Client: The target is a ThiS family protein from Moorella.

Target sequence: MKVHVNFYGFLQAAAGTMKVILDLEAPANLVALWQQLAVRYPQLDGKDPAAILAVSLNGRRLGPEQWDDIYLRDGDQVDIFSIMSGG

Starting binder: SAAARLERLYEKEFQILRFYHKSLNKAKQSDTPEGAIEAMRELARGNEVLMELLRRIIRRARETGDLYGAIEEVGGRALREARAEIARAQ

Computed backbone of the complex, before any changes:
């Protein structure tokens, strides 16, 4: 399945892009998505995503407690926001 | 209930965070401040919290002549305030 990922804040610099389309093997949840992103973008590896990210799936906020339980579908839009410190 | 209130506060903080990041992108990508503001208005449409935040940002941008800086300052303050609300509710 193909999942569309948009990066915001410092995540754009860490990934080197504003967006990517990931090809994930079903079934995949947000934990699996992050694991693949960490492989593809090594600057993300070793970080605790619950501590540094806010995530939405198709515009809907998903708290870290939902990431293991919510499964992705082909064409899903995932926005990954840094929990910024500039504010 | 306390749980329902906390969920509403998390949703509010998230909407401000999303608006903050998308607004900074619009300010960078638009040819003019007016174009960026119109895009931000569309992002805020239908959300009273975000419309009020936008009005505060526009007021500050007019005072300073710097839309990007106004988003960082005013948007950042709104985000800190929303997070403080969450902390008090826990």
């Amino acid at each position: 399945m193909k999942v569309h990922v948009n990066f915001y804040g410092f995540l754009q610099a860490a990934a080197g892009t504003m967006k990517v389309i990931l090809d994930l093997e079903a079934p995949a949840n947000l934990v699996a998505l992050w694991q693949q992103l960490a492989v593809r973008y090594p600057q993300l590896d070793g970080k605790d995503p619950a501590a540094i990210l806010a995530v939405s799936l198709n515009g809907r906020r998903l708290g870290p407690e939902q990431w293991d339980d919510i499964y992705l579908r082909d064409g899903d839009q995932v926005d990954i926001f840094s929990i910024m410190s500039g504010g | 209930s306390a749980a329902a209130r906390l969920e509403r506060l998390y949703e509010k903080e998230f909407q401000i965070l999303r608006f903050y990041h998308k607004s900074l992108n619009k300010a960078k990508q638009s040819d003019t401040p007016e174009g960026a503001i119109e895009a931000m208005r569309e992002l805020a449409r239908g959300n009273e919290v975000l419309m009020e935040l936008l009005r505060r940002i526009i007021r500050r941008a007019r005072e300073t002549g710097d839309l990007y800086g106004a988003i960082e300052e005013v948007g950042g303050r709104a985000l800190r305030e929303a997070r403080a609300e969450i902390a008090r509710a826990q």

Consultant: Every structure and binding effect I describe is a prediction, and nothing has been measured.

Client: The first candidate is R83→E. The binder's R83, on helix 4, only grazes target I83. What happens?

Consultant: Predicted binding is sharply reduced, and the binder can no longer be placed reliably. So light a contact hardly explains that, though a negative charge may be unwelcome here.

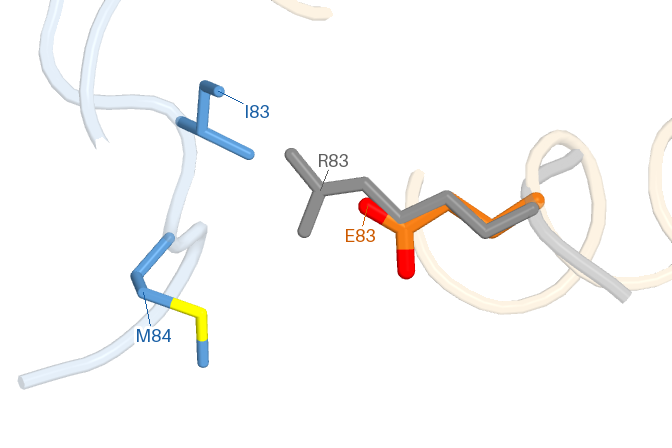
R83→E beside target I83 and M84, with the old side chain gray, the new one orange and target residues blue. Throughout, dashed lines are the polar contacts of just the one model drawn; only those that persist from model to model count as bonds in the text.

Client: What about L79→T? This leucine, also on the binder's helix 4, has no lasting contact with the target.

Consultant: The swap is predicted to impair binding, and the pose becomes uncertain. Leucine suits a helix better than threonine does, so its role may be structural.

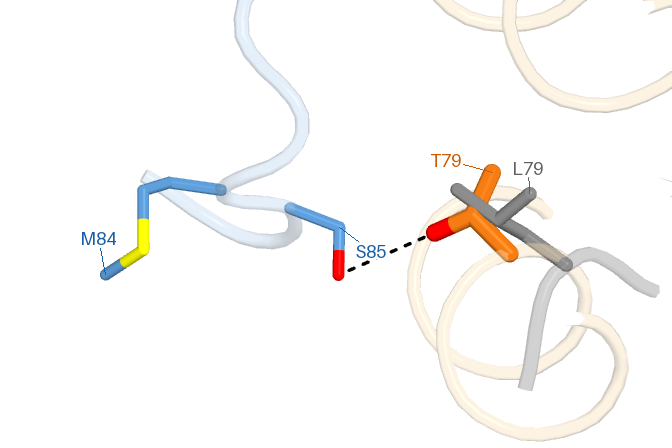
L79→T near target M84 and S85.

Client: On the binder's helix 1, R18 rests against target F81. How does R18→Y fare?

Consultant: It is disfavored by the calculation, with no dependable pose. A rigid ring may fit beside F81 less easily than a flexible chain.

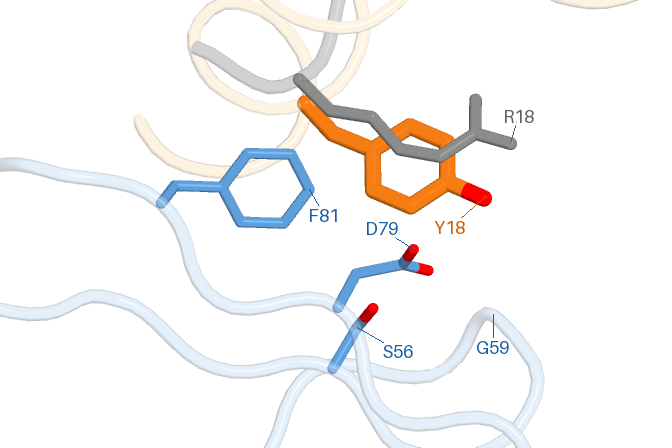
R18→Y with target S56, G59, D79 and F81.

Client: And H21→V? The histidine, on helix 1, sits against target Y8 and F81 and hydrogen-bonds to the backbone of S82.

Consultant: That candidate is predicted to bind far more weakly, and its position on the target is unresolved. Valine has neither a flat ring nor a polar group, so it probably gives up both the fit and the hydrogen bond.

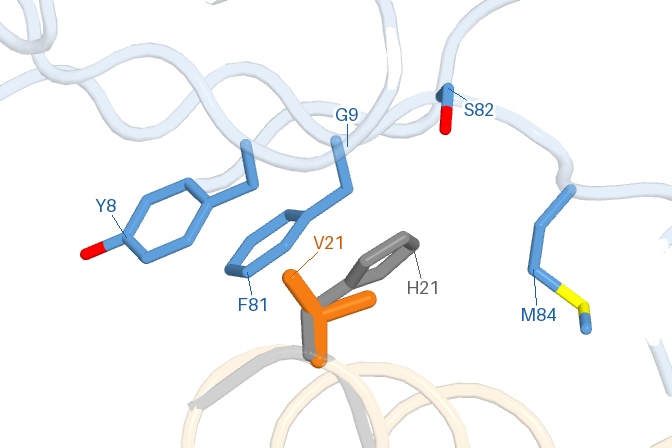
H21→V laid onto the parent's pose, with target Y8, G9, F81, S82 and M84.

Client: Back at the binder's L79, which has no steady partner on the target, what does L79→K do?

Consultant: Predicted binding is reduced. The lysine hydrogen-bonds to the backbone of target M84, but binder F14 loses contact with target A54. As both replacements do worse, the leucine may help hold the helices in their binding arrangement.

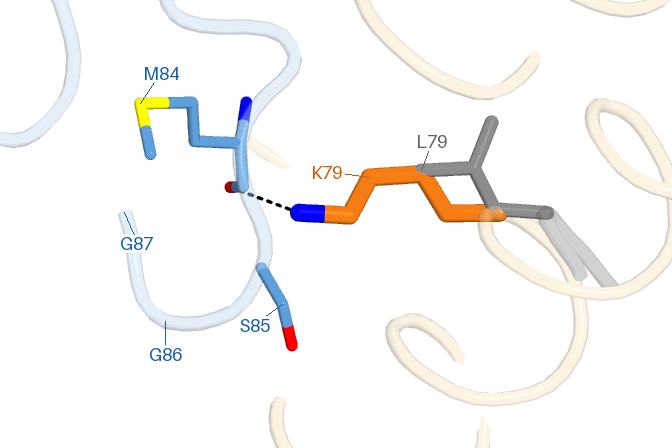
L79→K with target M84, S85, G86 and G87.

Client: E11 on the binder's helix 1 just brushes target R61. What comes of E11→M?

Consultant: The calculation strongly disfavors it and settles on no clear pose. Opposite charges attract even without close contact, and methionine presumably forfeits that pull toward R61.

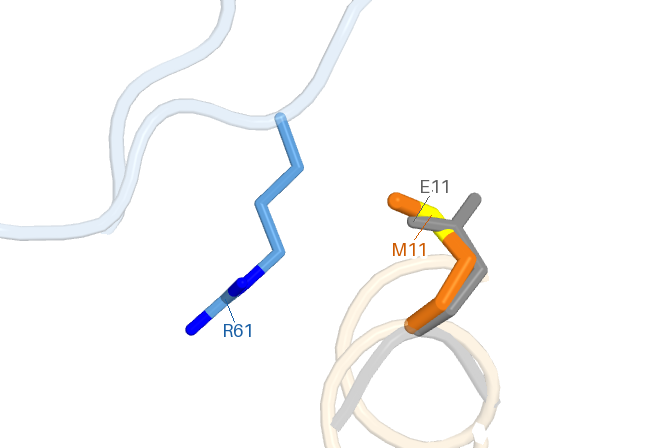
E11→M laid onto the parent's pose, beside target R61.

Client: How about Y20→H? This helix 1 tyrosine lightly touches M84, G86 and G87 in the target's tail.

Consultant: It is predicted to impair binding severely, leaving the pose in doubt. Those faint contacts don't account for it; the larger ring may also support the binder's own fold.

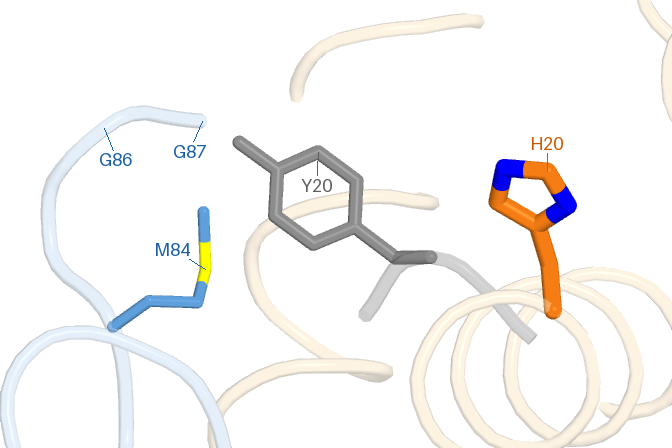
Y20→H laid onto the parent's pose, with target M84, G86 and G87.

Client: Y10 on the binder's helix 1 lies against target R61. What is the effect of Y10→K?

Consultant: Predicted binding is improved, and this candidate becomes the parent sequence. The lysine has little contact with R61, but the neighboring binder E11 now forms a salt bridge with it. Removing the ring may free the arginine to pair with the glutamate.

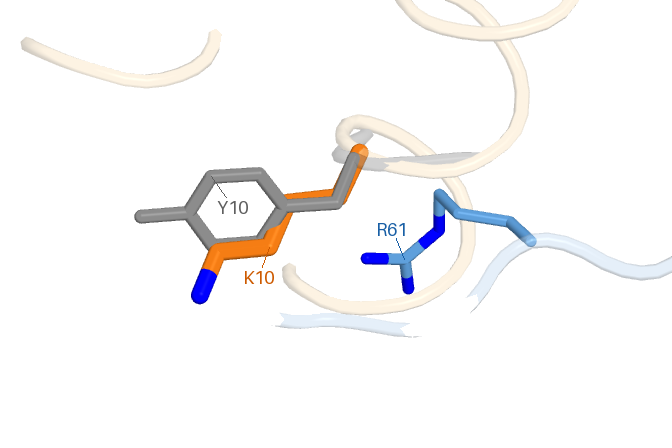
Y10→K beside target R61.

Client: From that parent, consider L17→A. The leucine, on helix 1, nestles against target F81 and I83.

Consultant: Binding is predicted to be much weaker, and no trustworthy pose emerges. Alanine is probably too short to cover those two hydrophobic side chains, leaving a gap in the interface.

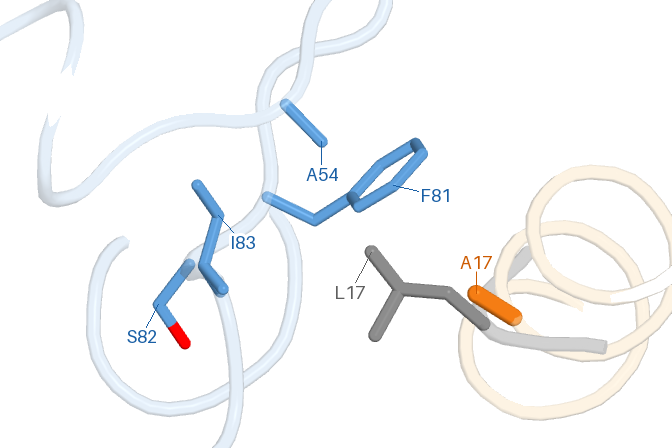
L17→A with target A54, F81, S82 and I83.

Client: Further along helix 1, the binder's N25 hydrogen-bonds to target Q12. What about N25→D?

Consultant: This swap is predicted to improve binding and is carried forward. Aspartate keeps the bond to Q12. It is nearly the same size as asparagine, and its charge may make it a better acceptor for the glutamine's amide.

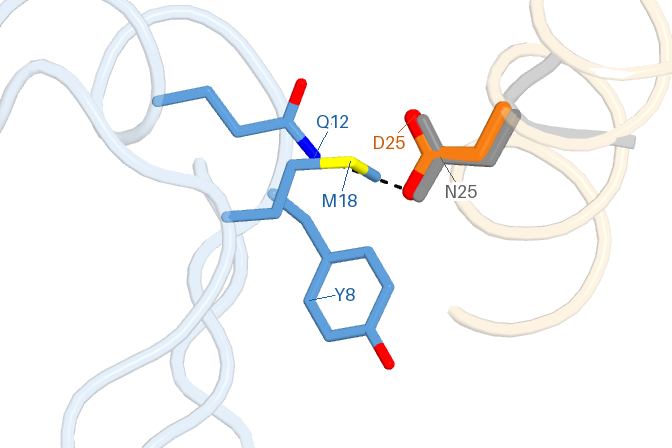
N25→D with target Y8, Q12 and M18.

Client: What does R8→A do? The binder's R8, early in helix 1, makes no consistent contact with the target.

Consultant: Predicted binding is essentially unchanged, so the parent sequence keeps its arginine. Alanine finds no partner either, which suggests the position lies outside the interface.

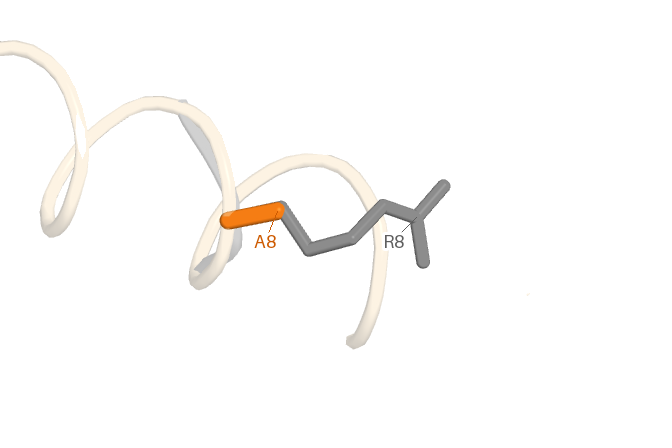
R8→A, with no target residue close enough to be drawn.

Client: Now take L17→Q + H21→N + D25→E + E72→D. On helix 1, L17 contacts target F81 and I83, H21 contacts Y8, F81 and S82 and bonds to the S82 backbone, and D25 bonds to Q12. On helix 4, E72 skims target G86.

Consultant: Together they are heavily disfavored by the calculation, and the binder cannot be positioned with confidence. No single swap can be blamed. Still, a polar residue at 17 and the loss of the ring at 21 are plausible causes, given how those positions responded earlier.

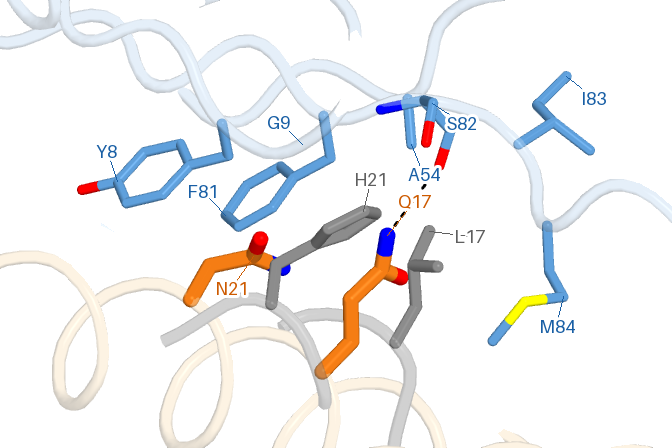
H21→N and L17→Q with target Y8, G9, A54, F81, S82, I83 and M84.

Client: What about Q15→R + R18→E + Q29→L + R83→Q? On helix 1, Q15 has no regular partner, R18 leans on target F81, and Q29 grazes target M18. On helix 4, R83 in this parent hydrogen-bonds to the backbone of target I83.

Consultant: This candidate is predicted to bind more tightly, and all four swaps enter the parent sequence. R15 hydrogen-bonds to the backbone of target G59, and L29 settles against target M18, a natural hydrophobic pairing. E18 still meets F81, although it sits near the like charge of target D79, and Q83 only brushes target I83.

Elsewhere, binder F14 gains contact with target V55, and binder K22 forms a salt bridge with D79. The added contacts may outweigh the repulsion and the lost hydrogen bond, but the credit belongs to the set as a whole.

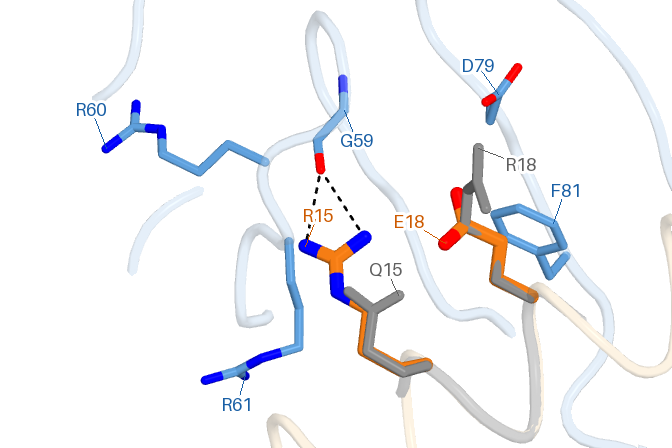
R18→E and Q15→R with target G59, R60, R61, D79 and F81.

Client: G76 on the binder's helix 4 has no stable contact with the target. How does G76→A come out?

Consultant: It makes no appreciable difference to predicted binding, and the glycine stays. Alanine generally stabilizes helices, but here it gains no target contact.

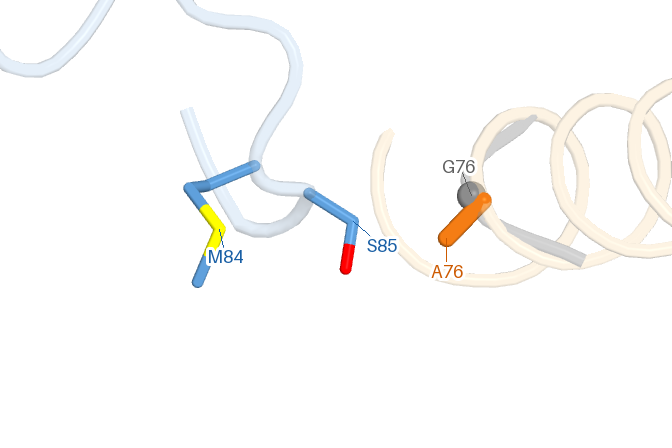
G76→A near target M84 and S85.

Client: And K22→N? The lysine, on helix 1, lies along target Y8 and has that salt bridge to D79.

Consultant: The calculation disfavors it. Asparagine still touches Y8, but the salt bridge is gone. Binder E18 is also no longer close to D79, yet that relief apparently fails to make up for the lost charge pair.

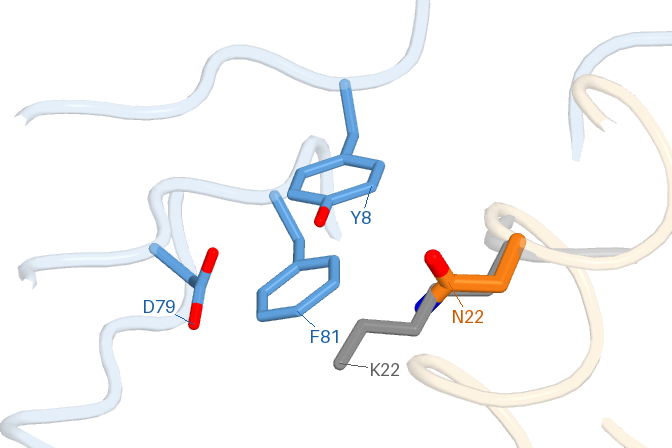
K22→N with target Y8, D79 and F81.

Client: What if the same lysine, with its contacts to target Y8 and D79, undergoes K22→H?

Consultant: This is predicted to impair binding too. Histidine stays against Y8 and adds a hydrogen bond to it, while the salt bridge and the closeness of E18 to D79 again disappear. Both swaps suggest that the position needs a long, positively charged side chain to reach D79.

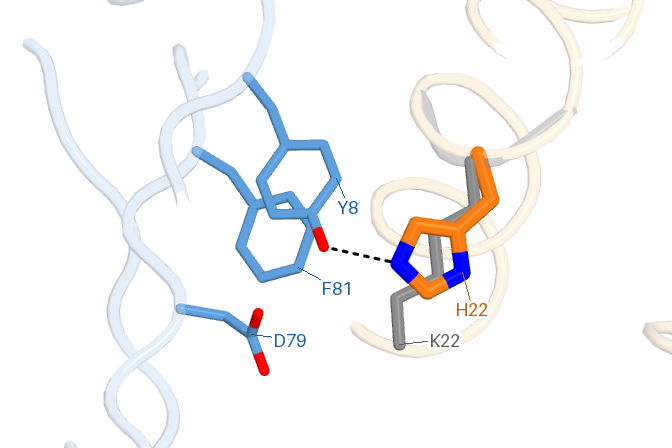
K22→H with target Y8, D79 and F81.

Client: The binder's F14, on helix 1, is surrounded by target A54, V55, S56, R61 and F81. What does F14→Y do?

Consultant: Predicted binding is greatly reduced. Tyrosine hydrogen-bonds to S56 and still meets R61 and F81, but it loses A54 and V55. The salt bridges from binder E7 and E11 to R61 also vanish, as does the bond from binder R15 to G59. The site probably has no room for the hydroxyl, so accommodating it disturbs the neighboring contacts.

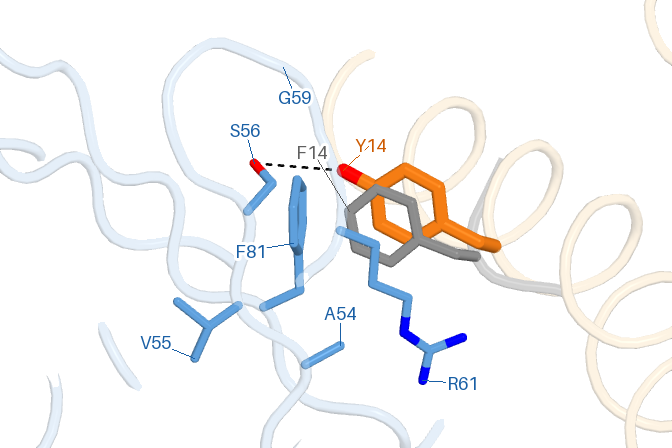
F14→Y with target A54, V55, S56, G59, R61 and F81.

Client: Which design is best overall?

Consultant: It is the one carrying Y10→K + Q15→R + R18→E + N25→D + Q29→L + R83→Q. It is predicted to bind far more tightly than the starting binder, and its interface is modelled with confidence.

Final sequence: SAAARLERLKEKEFRILEFYHKSLDKAKLSDTPEGAIEAMRELARGNEVLMELLRRIIRRARETGDLYGAIEEVGGRALREAQAEIARAQ

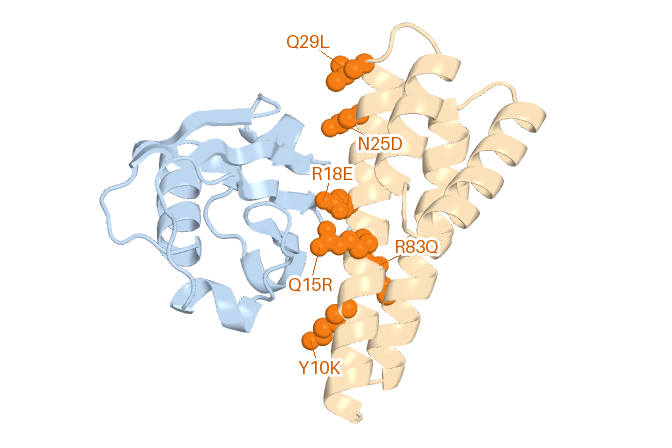
The whole final complex, with the target pale blue, the binder pale orange and side chains that differ from the start as orange spheres.

Client: So what does this target want from a binder?

Consultant: The predictions favor one helix laid across the target's strands, centered on F81. On the binder, that means phenylalanine at 14, a sizable hydrophobic residue such as leucine at 17, and histidine at 21, whose ring fits against target Y8 and F81 while bonding to the S82 backbone.

Around that core they favor complementary polar groups: glutamates at 7 and 11 for target R61, lysine rather than tyrosine at 10, lysine at 22 for target D79, and aspartate at 25 for target Q12. Arginine at 15 and leucine at 29 extend the interface to target G59 and M18, though they are supported only as part of a group.

The calculations argue against shrinking the core side chains, adding a hydroxyl at 14 or a tyrosine at 18, removing the charge at 11 or 22, and putting glutamate at 83. The binder's Y20 and L79 are best kept despite their sparse contacts. A new hydrogen bond, as at 14, 22 or 79, is no predicted gain when it costs existing packing or a salt bridge.